# Minibinder substitutions against the Wenxinia marina lysozyme inhibitor

The binder covers a face of β-strands and adjoining loops, where aromatic and aliphatic side chains lie among scattered charges. This surface belongs to the membrane-bound lysozyme inhibitor of c-type lysozyme from Wenxinia marina, possibly represented here by one domain.

Target sequence: MMPRIMVTGAACLAATAAAADADMRRIDYTCDRGALIEAAYFDVDGEPEAVALTLEGRLIGLFAENTGAQVRYGWPSDGSNYVWLIEGGAAQLLWSNGAEQSESVLLQECLPE

Starting binder, 75 residues: MSAEEALEKIRELLPNMSPEAREFAEEVLENAESYDIEDPEDEEQLIFFGAAIIFAAGGPGYSEEALKFLREIRQ

Predicted structure:
Amino acid sequence: MMPRIMVTGAACLAATAAAADADMRRIDYTCDRGALIEAAYFDVDGEPEAVALTLEGRLIGLFAENTGAQVRYGWPSDGSNYVWLIEGGAAQLLWSNGAEQSESVLLQECLPE
Amino acid sequence: MSAEEALEKIRELLPNMSPEAREFAEEVLENAESYDIEDPEDEEQLIFFGAAIIFAAGGPGYSEEALKFLREIRQ
């Protein structure tokens, strides 16, 4: 009769709650008509979480709403808000009308400097 | 956390931030003077900026708390 050694290594479930890794990076953009936008991006574990834009001398904060080939930042409300949309390294600033579910382009062809 | 608490924490952390984070934090502190704390949308934005900076600059213990605040604004 061979006793089986149960290796109950008490792997304490040290829930290594991986502390979320925060990263901040800044990108300045020049848009059509020479308009300038300064962006600060905040990523969590390598994924978009939020952005802060300087817009006409005021900071506007937005949350990432989706990711992939196109990244969209908006504000979680059913009102009207700015949208920052990035695809292929170029960005657009939109105005989202929540009531009509329509969006107007405010600035486009925003390219990193 | 309140907008005032967020701004005070930013000032506390400012000397030890990376140059990139410090530059952004200084912009937030400068722009905060134009916000109306009595306007709920302005207060939410200031808390957003405070939490984001504390999250990015604050070290491990602060990062978890700040991320929690940042995500609570979303709800």

All structures and binding effects here are computed, and none is measured. Each round is compared with the reference, the best design so far.

## Round 1: Gln45Leu and Phe49Tyr

The predicted change in binding for Gln45Leu with Phe49Tyr is a large decrease. In the reference, helix 3 residue Gln45 hydrogen-bonds to the backbone of target Gly61, and Phe49 rests on target Ala52, Leu59, Ile60 and Gly61. Leucine cannot make that bond, and tyrosine brings a hydroxyl to a nonpolar patch. The variant cannot be placed reliably, so both explanations are tentative.

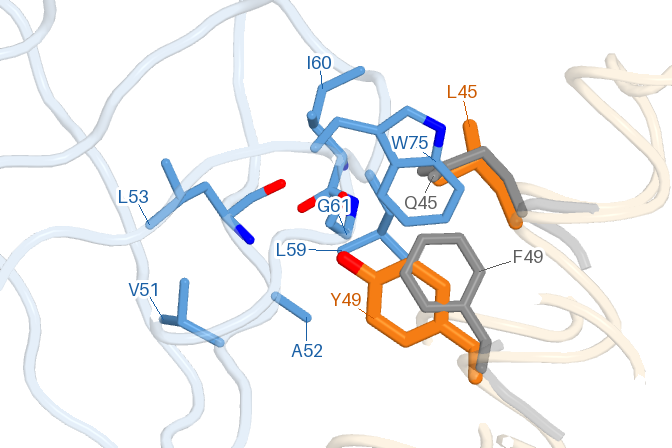
Gln45Leu and Phe49Tyr, laid onto the earlier pose near target Leu59, Ile60 and Gly61, with old side chains gray, new ones orange and target residues blue. Dashes in these pictures mark polar contacts in a single prediction; a bond that most other predictions lack is treated as absent in the text.

## Round 2: Glu44Ala and Ala56Val

On a quick pass, Glu44Ala with Ala56Val seems to help predicted binding. In helix 3, Ala44 settles against target Trp75, which the glutamate only grazes. Val56 keeps alanine's contact with target Phe42 and also reaches Met24. Both plausibly improve the nonpolar fit, and the pair carries forward.

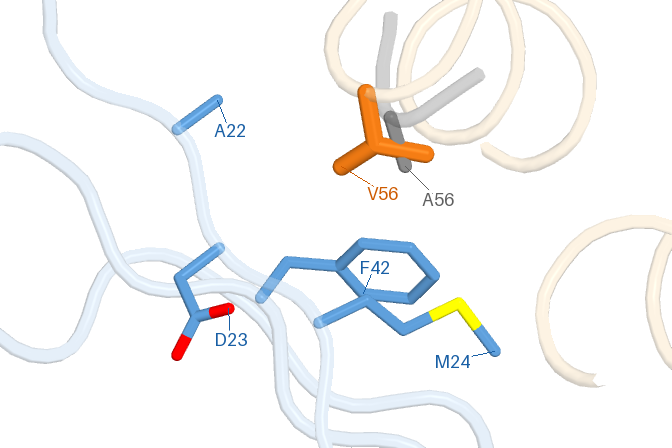
Ala56Val beside target Met24 and Phe42.

## Round 3: Glu23Ala and Arg71Gly

With Glu23Ala and Arg71Gly, the binder is predicted to be on par with the reference. Salt bridges disappear between helix 2 residue Glu23 and target Arg26, and between helix 4 residue Arg71 and target Glu49. Both seem dispensable, perhaps because water competes for these charges. The reference stands.

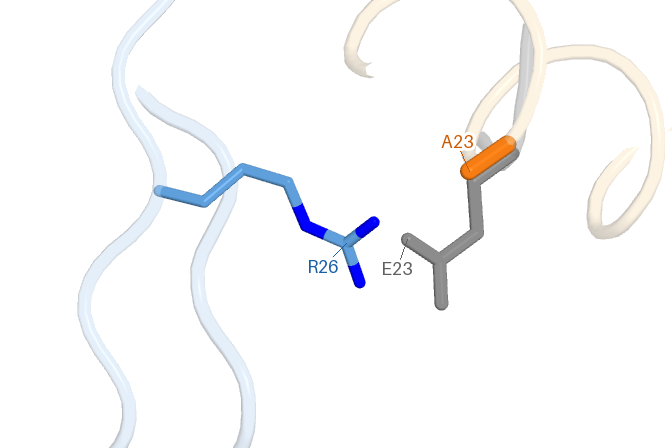
Glu23Ala beside target Arg26.

## Round 4: Glu27Gln and Phe55Leu

The computed change in binding for Glu27Gln with Phe55Leu is a large increase. Helix 2 residue Glu27 forms a salt bridge with target Arg26 but sits near target Glu38, a like charge. Neutral Gln27 hydrogen-bonds to target Arg26 and Thr54, presumably without that repulsion. In helix 3, Leu55 keeps target Ala22 and Val44 while releasing Ala20. Both substitutions enter the reference.

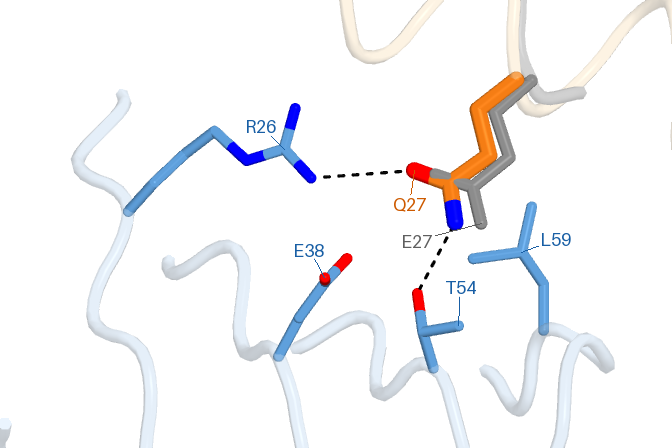
Glu27Gln among target Arg26, Glu38, Thr54 and Leu59.

## Round 5: Ala44Val and Leu55Lys

At first look, Ala44Val with Leu55Lys seems to hurt predicted binding badly. The binder's new valine still touches target Trp75, and Lys55 still touches target Ala22 and Val44, but binder Glu41 loses its hydrogen bond to that tryptophan. A charge on a nonpolar patch may be costly, as may crowding from valine. Neither is kept.

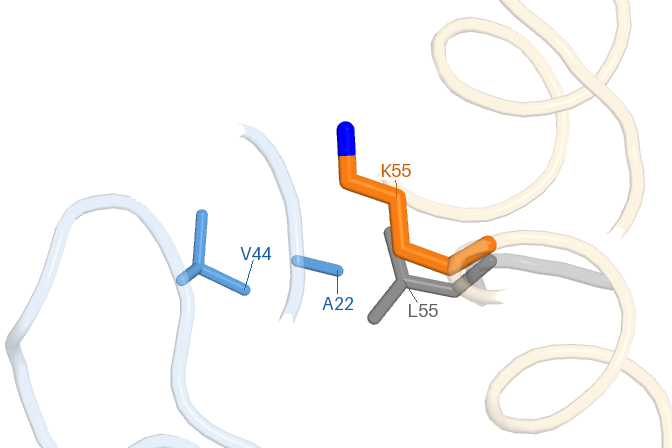
Leu55Lys beside target Ala22 and Val44.

## Round 6: Gln27Glu and Gln45Arg

Gln27Glu and Gln45Arg give a binder predicted to be poorer than the reference. Glu27 regains both the salt bridge to target Arg26 and the proximity to target Glu38. Arg45 keeps the bond to target Gly61 and adds Trp75 and Asn81, while binder Asp42 loses its salt bridge to target Arg58. Renewed repulsion fits round 4, but arginine may share the cost.

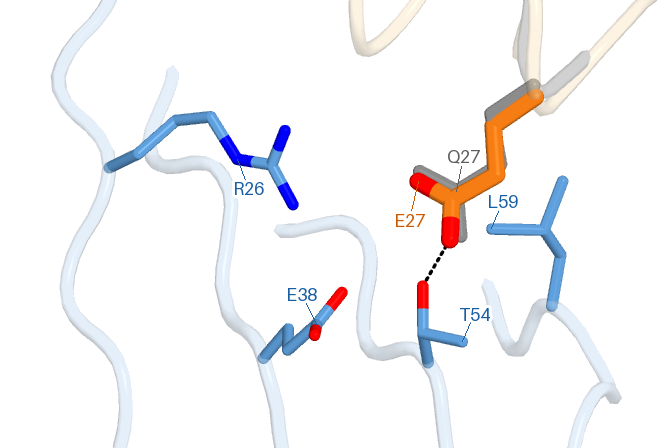
Gln27Glu among target Arg26, Glu38, Thr54 and Leu59.

## Round 7: Tyr35Phe and Phe48Met

The predicted change in binding for Tyr35Phe with Phe48Met is essentially none. In the binder's loop, Phe35 lacks tyrosine's hydrogen bond to the backbone of target Leu59. In helix 3, Met48 loses target Val51 but still covers Ala50, Gly61, Leu62, Phe63 and Trp75. A long, flexible, nonpolar chain apparently can replace the ring. The reference stays.

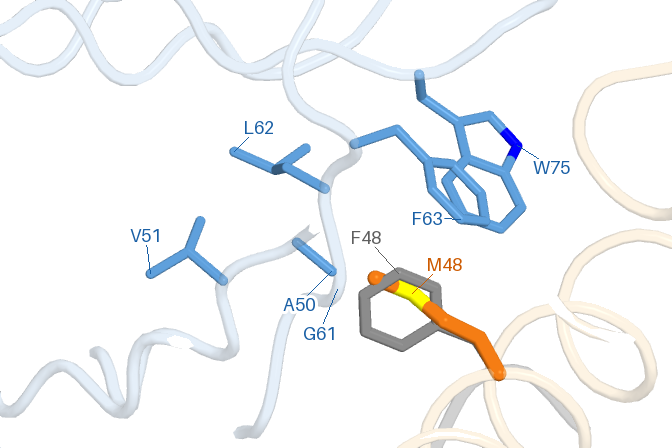
Phe48Met among target Ala50, Val51, Gly61, Leu62, Phe63 and Trp75.

## Round 8: Gln45Arg and Val56Ala

On a quick pass, Gln45Arg with Val56Ala seems to hurt computed binding severely. This time Arg45 touches target Trp75 without bonding to Gly61. Ala56 retains target Met24 and Phe42 but falls short of Ala22 and Asp23. Valine's bulk probably helps, consistent with round 2, though arginine's share is unresolved.

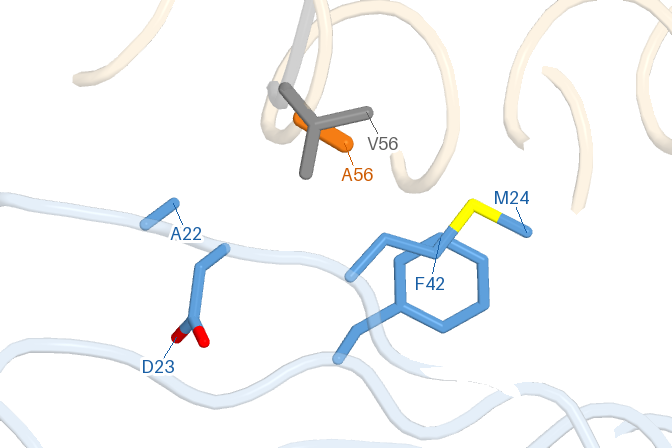
Val56Ala beside target Ala22, Asp23, Met24 and Phe42.

## Round 9: Tyr35Asn and Arg71Ile

With Tyr35Asn and Arg71Ile, the binder is expected to be poorer than the reference. Asn35 loses target Arg58 and Leu59, and Ile71 loses target Glu49. Earlier variants tolerate Phe35 and Gly71, so the lost polar bonds are an unlikely full explanation. The missing ring or an ill-suited isoleucine may matter.

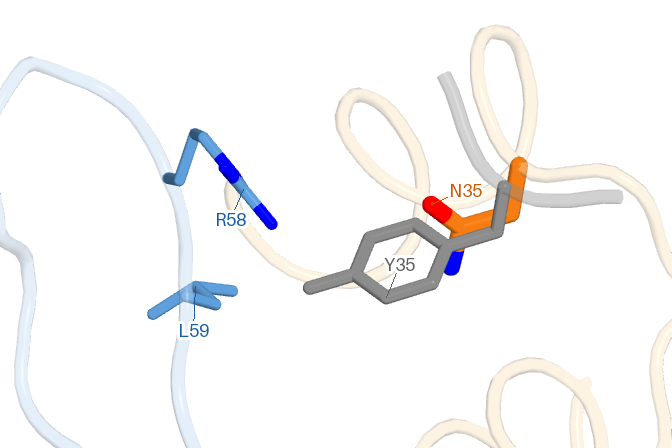
Tyr35Asn near target Arg58 and Leu59.

## Round 10: Ser63Lys and Phe69Val

The modelled change in binding for Ser63Lys with Phe69Val is an increase. In helix 4, position 63 only brushes target Ala20 and position 69 makes no lasting contact, before or after. Binder Arg74 gains a salt bridge and a backbone hydrogen bond with target Glu49, while other contacts lapse. The effect may be indirect, and the contacts do not settle it. Both substitutions carry forward.

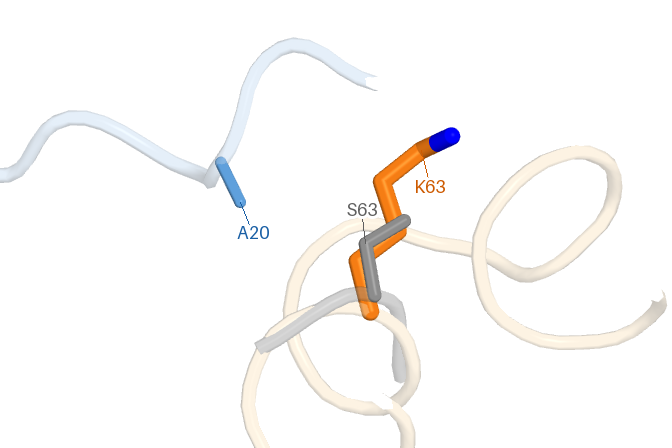
Ser63Lys near target Ala20.

## Round 11: Asn31Arg and Lys63Arg

At first look, Asn31Arg with Lys63Arg seems neutral for predicted binding. In helix 2, Arg31 keeps target Leu59 and adds a bond to the backbone of Gly57, but binder Gln27 loses target Thr54, possibly offsetting it. Arg63 stays peripheral. The reference holds.

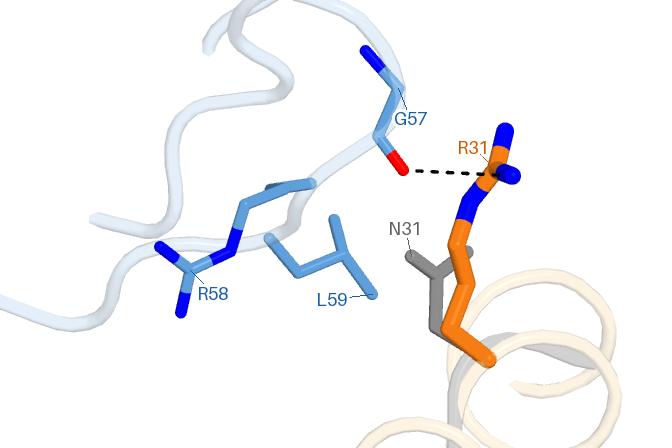
Asn31Arg beside target Gly57, Arg58 and Leu59.

## Round 12: Phe48Leu and Leu67Asp

Phe48Leu and Leu67Asp give a binder predicted to be far poorer than the reference. Leu48 loses target Ala50, Val51 and Leu62, suggesting it lacks methionine's reach. In helix 4, Asp67 abandons leucine's contacts with target Val44 and Glu49, and that glutamate may repel it.

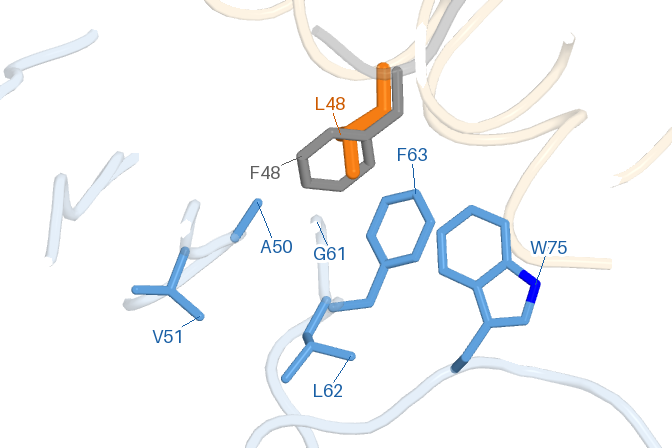
Phe48Leu among target Ala50, Val51, Gly61, Leu62, Phe63 and Trp75.

## Round 13: Phe49Arg and Glu64Leu

The predicted change in binding for Phe49Arg with Glu64Leu is a large decrease. Arg49 bonds to the backbone of target Leu59 but gives up target Ala52, Ile60 and Gly61. In helix 4, Leu64 touches target Ala19 just as glutamate does. Losing the ring's nonpolar coverage is therefore the likelier cause.

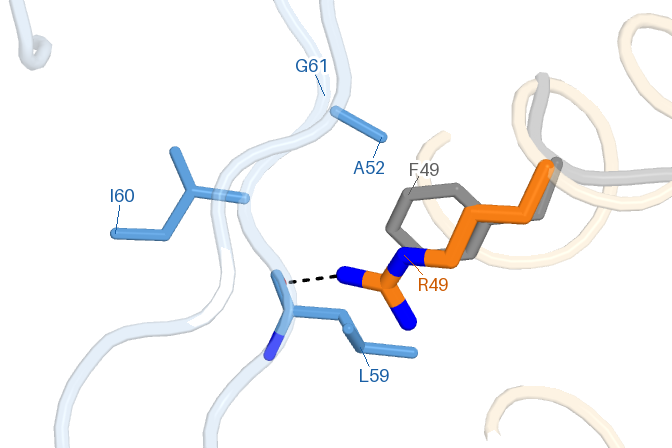
Phe49Arg beside target Ala52, Leu59, Ile60 and Gly61.

## Round 14: Gln45Arg and Phe48Lys

On a quick pass, Gln45Arg with Phe48Lys seems to hurt modelled binding greatly. Arg45 keeps target Trp75 but loses the Gly61 bond, Lys48 holds none of phenylalanine's contacts, and the binder shifts position. The hydrophobic patch probably cannot accommodate lysine's charge, though Arg45 may contribute.

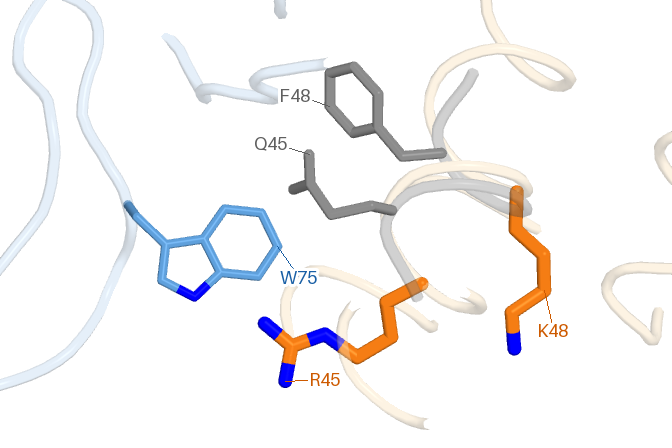
Phe48Lys and Gln45Arg near target Trp75, with the old binder laid onto the new pose.

## Round 15: Glu23Arg and Glu64Arg

With Glu23Arg and Glu64Arg, the binder is predicted to match the reference. Arg23 puts a like charge beside target Arg26 in place of a salt bridge, and Arg64 leaves target Ala19. As in round 3, charge at binder position 23 seems to matter little. The reference remains.

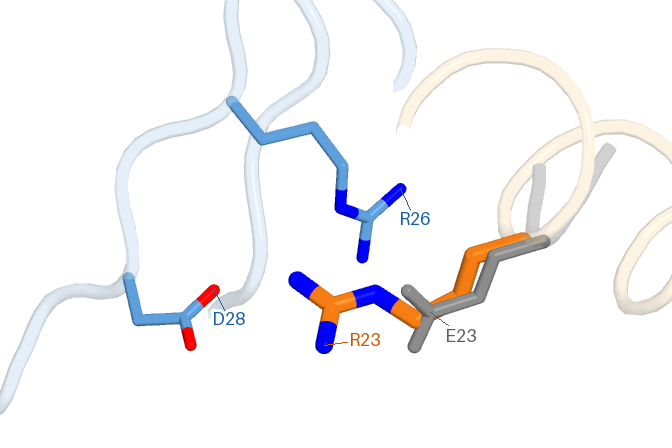
Glu23Arg near target Arg26 and Asp28.

## Round 16: Ala52Met and Arg74Trp

The computed change in binding for Ala52Met with Arg74Trp is a decrease. In helix 3, Met52 keeps target Phe42 and adds Ala50. Trp74 touches target Phe63 and Pro76 but forfeits arginine's salt bridge to target Glu49 and its backbone bonds to target Glu49 and Ala64. The added bulk apparently fails to compensate and may itself crowd the interface.

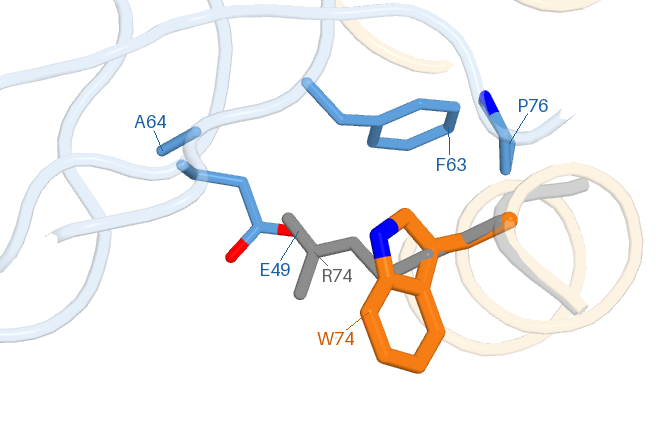
Arg74Trp among target Glu49, Phe63, Ala64 and Pro76.

## Round 17: Phe48Tyr and Phe49Ile

At first look, Phe48Tyr with Phe49Ile seems to hurt predicted binding heavily. Tyr48 keeps most contacts and bonds to the backbone of target Leu62, while Ile49 loses target Ile60. Binder Leu70 and Ile73 both leave target Phe63, suggesting that one or both substitutions disturb the surrounding fit.

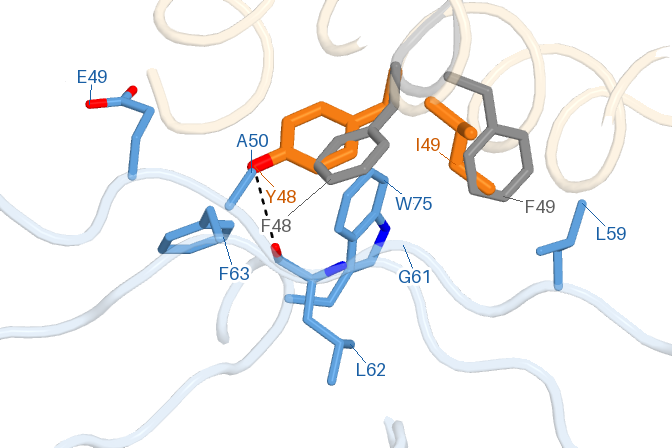
Phe48Tyr and Phe49Ile among target Ala50, Leu59, Gly61, Leu62, Phe63 and Trp75.

## The final design and the target's preferences

The best design comes from round 10 and carries Glu27Gln, Glu44Ala, Phe55Leu, Ala56Val, Ser63Lys and Phe69Val. It is predicted to bind far better than the start, with a confidently modelled interface.

Final sequence: MSAEEALEKIRELLPNMSPEAREFAEQVLENAESYDIEDPEDEAQLIFFGAAIILVAGGPGYKEEALKVLREIRQ

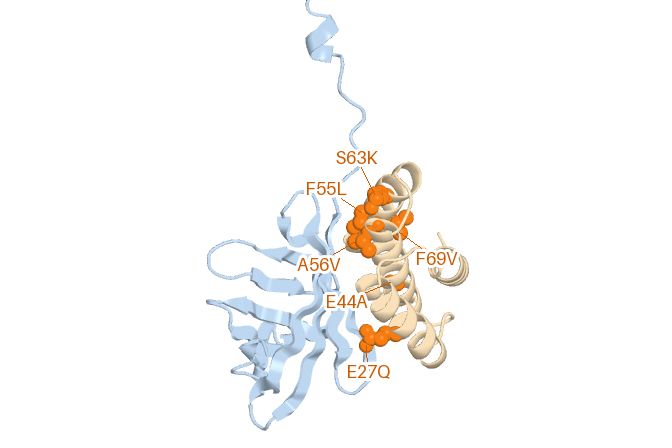
The final complex, with the target pale blue, the binder pale orange and side chains that differ from the start as orange spheres.

Because substitutions come in pairs, preferences at single positions are inferences. The predictions favor a nonpolar center on helix 3: phenylalanine or methionine at 48 against target Phe63 and Trp75, and phenylalanine at 49 over target Leu59 to Gly61. Around these, they favor a small Ala44, with Leu55 and Val56 near target Ala22. Binder Phe24, Leu70 and Ile73 extend this surface but are never varied.

Among polar residues, the predictions favor neutral Gln27 between target Arg26 and Glu38, Gln45 at the target's Gly61 backbone, and Arg74 at target Glu49. They also favor keeping a ring at 35 and leucine at 67, while binder positions 23, 31 and 64 look permissive. They disfavor charges at 48, 49, 55 and 67, arginine at 45, and trading close nonpolar fit for an extra hydrogen bond.